Changing a minibinder against an Ammonifex DUF370 protein

The target is a DUF370 domain-containing protein from Ammonifex, possibly a single domain of it. Its site combines largely nonpolar strands with flanking helices and scattered charges.

Target sequence: MLVHLGGDVTVHKKEIVAILNSEVGEAPSTKEFLRAMRDEGRLINLAGESKRRSIVITSDKVYITYLSCSALKRRAENLLLED

Starting binder, 94 residues: PSVKEVLISLATYAIVAFMTGDLKKGKRALAKTLKEAEKVLPLSVVNEAKNYVKELFKGPKISKRALKKFLKFLQKVAEANGFEILIVVLDDNQ

Modelled complex:
Amino acid sequence: MLVHLGGDVTVHKKEIVAILNSEVGEAPSTKEFLRAMRDEGRLINLAGESKRRSIVITSDKVYITYLSCSALKRRAENLLLED
Amino acid sequence: PSVKEVLISLATYAIVAFMTGDLKKGKRALAKTLKEAEKVLPLSVVNEAKNYVKELFKGPKISKRALKKFLKFLQKVAEANGFEILIVVLDDNQ
Repeated sequence: MLVHLGGDVTVHKKEIVAILNSEVGEAPSTKEFLRAMRDEGRLINLAGESKRRSIVITSDKVYITYLSCSALKRRAENLLLED
Repeated sequence: PSVKEVLISLATYAIVAFMTGDLKKGKRALAKTLKEAEKVLPLSVVNEAKNYVKELFKGPKISKRALKKFLKFLQKVAEANGFEILIVVLDDNQ
């Protein structure tokens, strides 16, 4: 099952470890982590100029998105699945 | 340190250890954060957290399953304290 994270980006549900609130992104420990991921080419910013609402942790990459944690949870739990 | 800050740090350091594979740094950061947790969380909660952290570092790398179990525990503790800091997406049989 594919989960849209924003923009034209999708990931498999199985790759998602956790969805962090953007408030977590303001913590010094998280800022250090995100900088390290960016330096390794593993940080994908999907928010652009939009408000950063969630940080999606997968097995390989970290995604910053404008979608809320609740919206992403709903998509990942497949509550409106067509297939 | 606040309850929220401790919970955020526990989650972040576990995730960092998982994604970077630096188990030594992760172990040290989590041990330090658990000491801070003793100041703001009940002993039973801290002891449970210590057990989850022990499971994270049993093997040569942190499994996604062990990480998700620890993060789910942190999600529940945060919710019990009035915070929504993270959501763990459960897969089949979890």

The binder's first helix lies across target L20, V24, F33 and I57, its fourth helix covers target V17, and its tail pairs with the backbone of target I19 and N21. All structures and effects here come from comparing computer predictions, not from measurements. Each variant is judged against the parent sequence, meaning the best design so far.

The thing to know about I8V with M19W is that the pair is predicted to weaken the interaction. In the first helix, V8 still touches target V24, but W19 loses methionine's contact with target F33 and its backbone hydrogen bond to R42. The rigid ring may fit poorly, though neither replacement is tested alone.

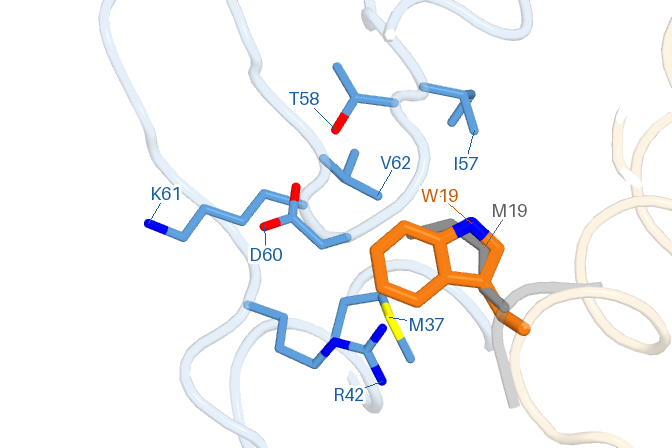
M19W near target M37, R42 and V62, with the old side chain gray, the new one orange and target residues blue. The close-ups each come from a single predicted structure, whose polar contacts are dashed; the text counts only contacts that most of the models share.

After F18Y, the binder is expected to hold the target more tightly than the parent sequence does. Both rings rest against target V17 and S59. Tyrosine adds a hydroxyl to this first-helix position, which plausibly suits the polar serine. F18Y is carried forward.

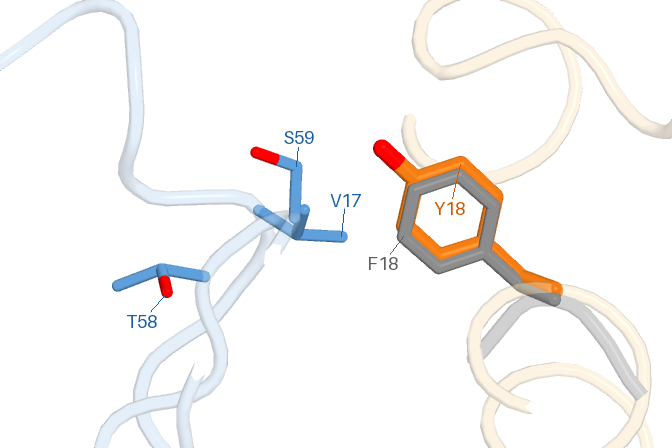
F18Y beside target V17, T58 and S59.

The L86M form grips the target about as tightly in the prediction. The parent's tail is now modelled one residue along from its starting position, with binder residue 86 bonded to the backbone of target N21. Methionine keeps that bond and touches target N21 and V24 without evident benefit, so leucine stays.

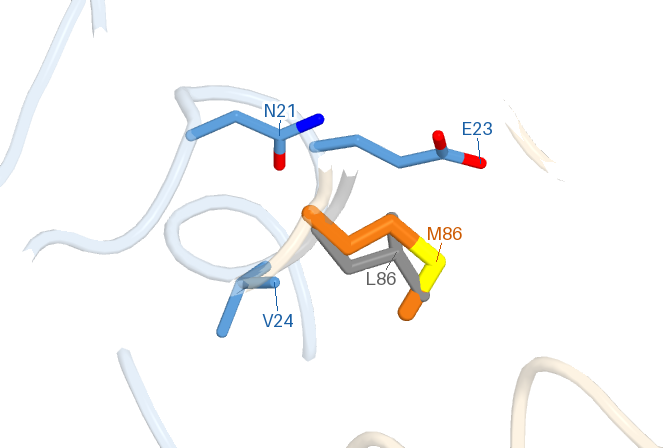
L86M beside target N21, E23 and V24.

Against the parent sequence, I15N likely loses on predicted binding. Binder I15 sits among target L20, F33 and I57, and asparagine no longer reaches L20. Burying a polar amide in this greasy patch probably costs hydrogen bonds to water that nothing replaces.

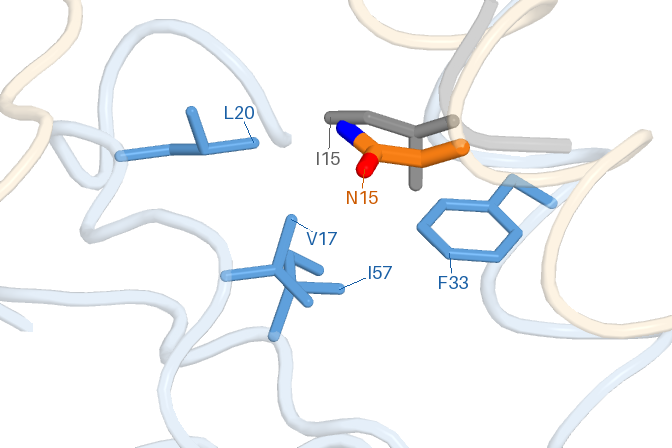
I15N among target L20, F33 and I57.

The variant with K4N and Y13I is computed to bind less tightly than the parent sequence. The first helix gives up both the salt bridge from K4 to target E23 and the contact from Y13 to target S29. Neither new residue settles on the target, and either loss could matter.

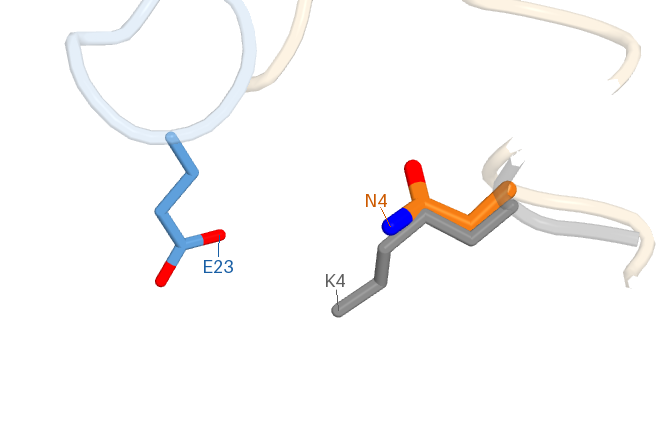
K4N near target E23.

What L71A does, in the prediction, is greatly weaken the interaction. Binder L71, in the fourth helix, only grazes target V17 and A18, and alanine makes no lasting contact. Binder I15 also leaves target L20 and F33, suggesting that the leucine helps hold the first helix in position.

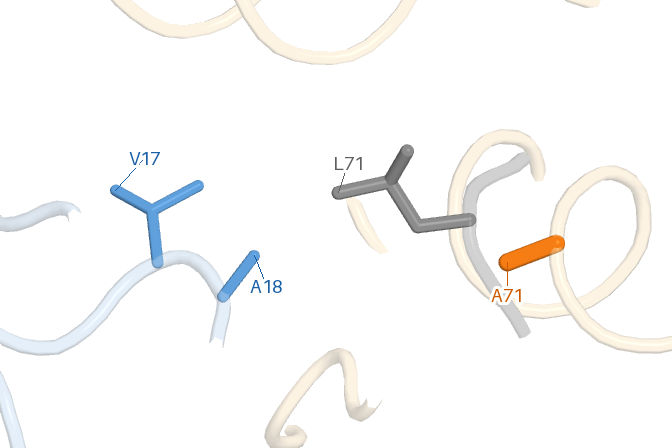
L71A near target V17 and A18.

After L86F and L90F, the binder's modelled hold is looser than the parent's. In the tail, F86 keeps the backbone bond to target N21 and reaches V24, while F90 adds target I19 to its neighbors K13, I16, K73 and A76. Added contact need not mean better fit, and the rings may be too bulky.

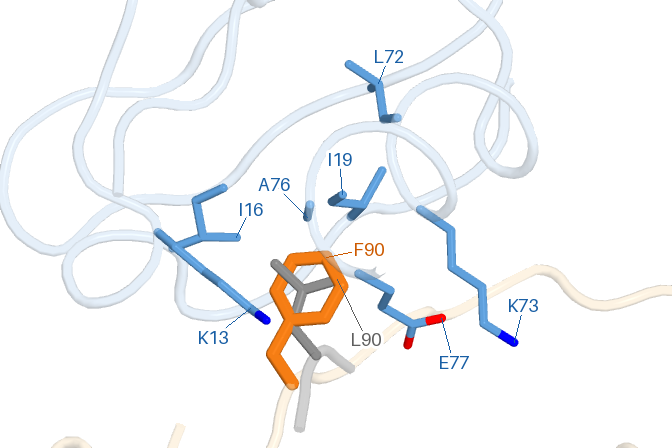
L90F among target K13, I16, I19, K73 and A76.

The form carrying I8P and V16I is predicted to grip less tightly. Binder residues 8 and 16 still meet target V24 and F33, respectively, so contacts do not explain the result. Proline lacks the backbone NH that a helix uses for hydrogen bonding and may disturb the first helix, but its effect is not isolated.

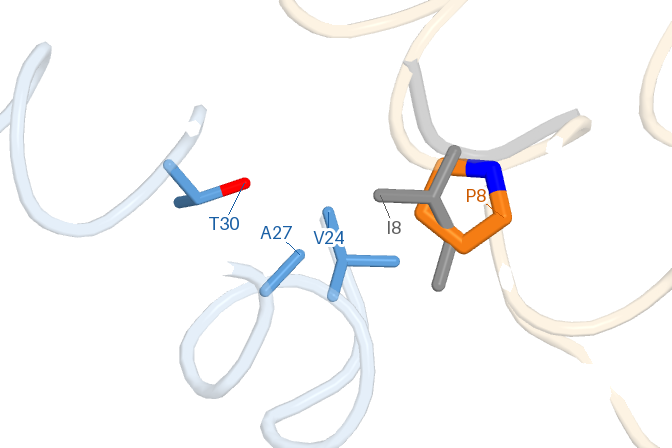
I8P near target V24, A27 and T30.

Against the parent sequence, E84Q likely ties on computed binding. Binder E84, in the tail, lies near the similarly negative target E23. Glutamine removes that charge but finds no stable partner, so any repulsion seems to cost little. The replacement is not kept.

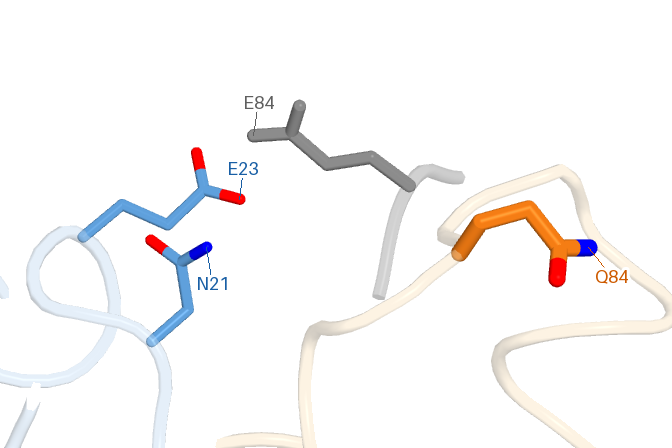
E84Q near target N21 and E23.

The variant with Y18R and L90F is expected to bind less tightly than the parent sequence. R18 hydrogen-bonds to target S59 but abandons V17, which binder K64 also stops leaning against. F90 again reaches target I19. Uncovering V17 is a plausible cost, although L90F could share the blame.

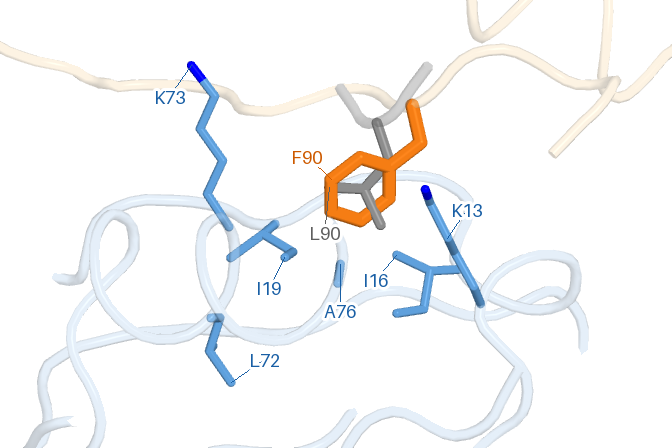
L90F beside target I16, I19, L72 and A76.

The point about K4E with L86V is that together they sharply weaken the predicted interaction. Binder residue 4 trades its salt bridge to target E23 for a like charge nearby. V86 retains the backbone bond to target N21 and touches V24. Repulsion is an appealing explanation, but the shorter, branched valine may also contribute.

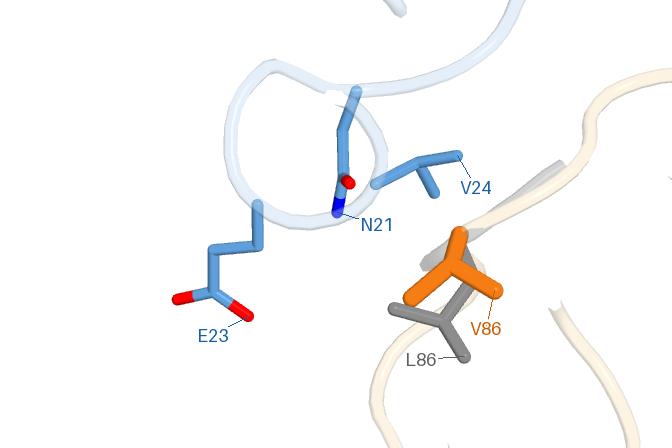
L86V beside target N21, E23 and V24.

After L71K, the binder is predicted to hold on more loosely than the parent sequence. Lysine loses the light touch on target V17 and A18, and binder I15 parts from target L20, F33 and I57. As with alanine, the first helix seems to shift, and its new hydrogen bonds to target S29 and E32 apparently do not compensate.

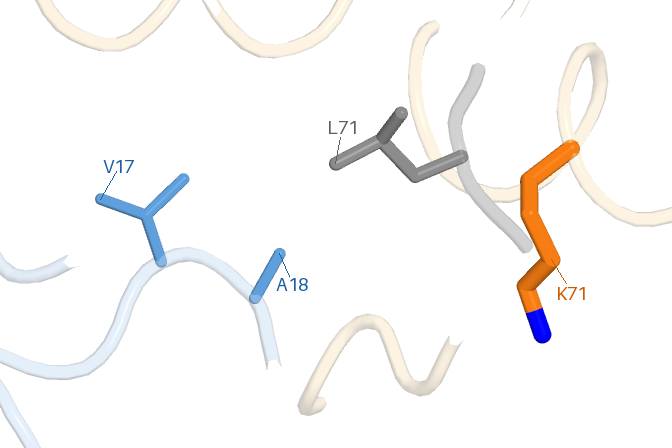
L71K near target V17 and A18.

The L86S form has a far weaker computed grip. The backbone bond to target N21 survives, but binder I8 loses target V24 and binder I15 loses target L20. A small polar residue in the tail may leave the first helix without support that leucine or methionine can give.

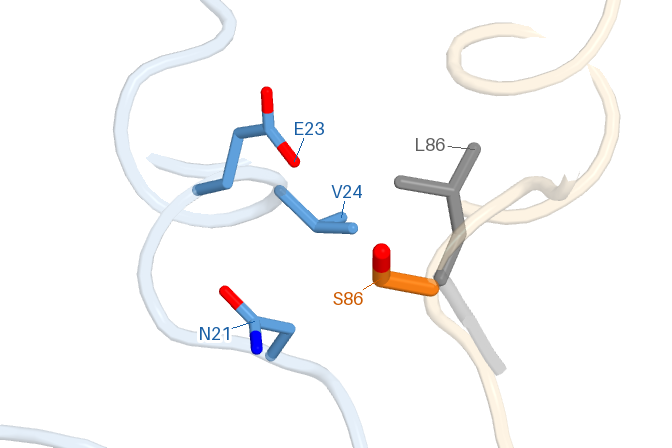
L86S beside target N21, E23 and V24.

Against the parent sequence, K4T with I87V likely loses heavily on predicted binding. Threonine cannot keep the salt bridge to target E23. Where binder I87 lay against target L20, V87 pairs with the backbone of target I19 and touches C69 and K73, suggesting that the tail slips. The two effects cannot be separated.

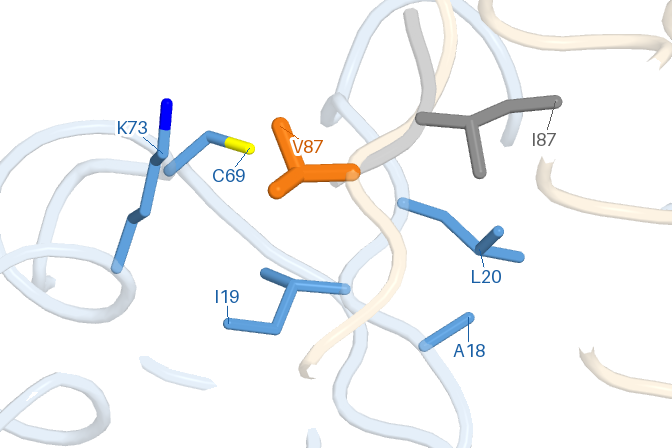
I87V among target I19, L20, C69 and K73.

The L90I variant is modelled to bind about as tightly as the parent sequence. Isoleucine keeps target K13 and A76, gains I19 and drops I16 and K73. This part of the tail seems to tolerate a different shape, and L90 stays.

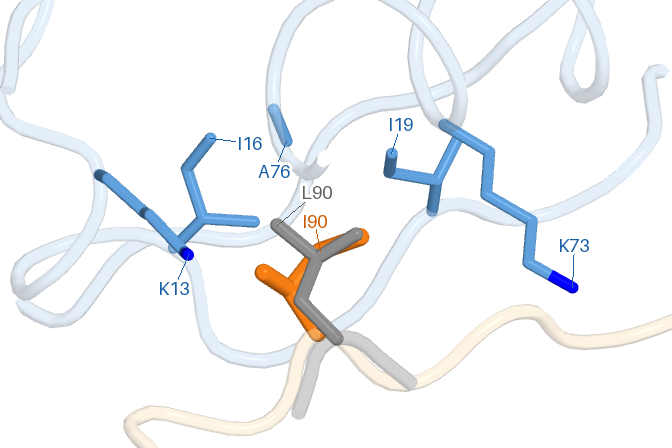
L90I among target K13, I16, I19, K73 and A76.

The thing to know about L90K is that it leaves the predicted interaction essentially alone. Lysine gives up leucine's side-chain contacts and makes a backbone hydrogen bond with target E77. Either that bond compensates or position 90 contributes less than its snug fit suggests. The parent is unchanged.

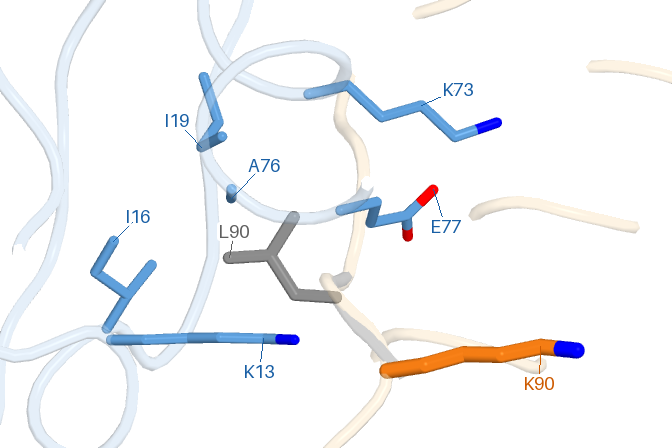
L90K near target K73, A76 and E77.

After L86H, the binder is expected to hold on far more loosely than the parent sequence. Histidine preserves the backbone bond to target N21, yet binder I15 loses target L20 and binder M19 loses target V62. Because histidine is much larger than serine, their shared polarity is a likelier problem than size alone.

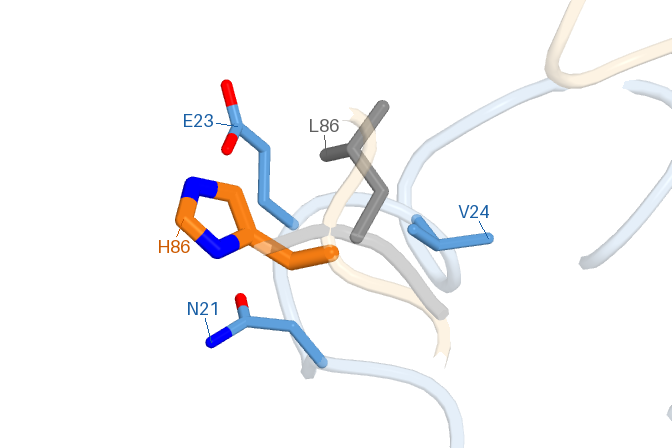
L86H beside target N21, E23 and V24.

The form with Q75E and I85N is predicted to grip the target more tightly. Binder residue 75, in the fourth helix, has no persistent target contact before or after. In the tail, N85 keeps a backbone hydrogen bond to target N21 and adds contact with C69. Binder M19 also gains target D60, and binder L86 gains target E23. Neither replacement can take the credit alone, and both are carried forward.

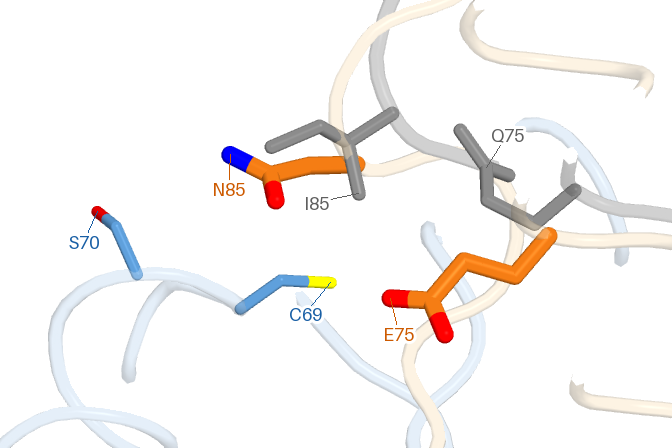
I85N and Q75E, with target C69 and S70.

The best design overall combines F18Y, Q75E and I85N. Its predicted binding is far better than that of the starting binder, and its interface is modelled with confidence.

Final sequence: PSVKEVLISLATYAIVAYMTGDLKKGKRALAKTLKEAEKVLPLSVVNEAKNYVKELFKGPKISKRALKKFLKFLEKVAEANGFENLIVVLDDNQ

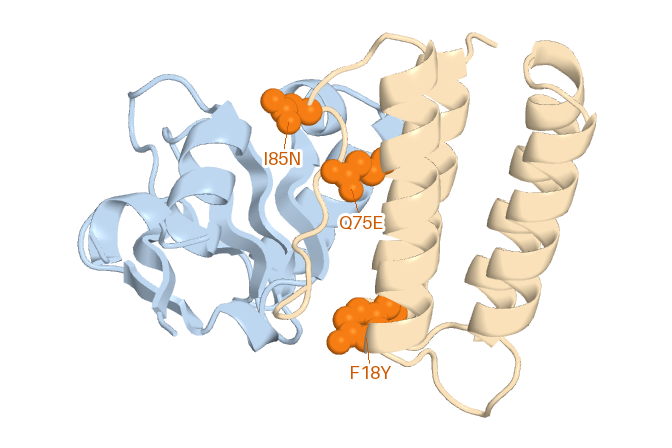
The final complex, with the target pale blue, the binder pale orange and side chains that differ from the start as orange spheres.

For this target, the predictions favor a first helix with a nonpolar face and well-placed polar edges. Binder I15 fills the patch at target L20, F33 and I57, while binder Y18 covers target V17 and, in the final model, hydrogen-bonds to S59. Paired replacements suggest, less firmly, keeping a flexible methionine at binder position 19 and a positive charge at position 4, opposite target E23.

They also favor a tail paired with the backbone of target I19 and N21, leucine or methionine at binder position 86, a supporting leucine at 71, and E75 together with N85. Binder positions 84 and 90 appear more forgiving. The clearest things to avoid are polar residues at 15 or 86 and a small or charged one at 71. On evidence from pairs alone, the predictions also discourage an acid at 4, proline in the first helix and bulky rings in the tail.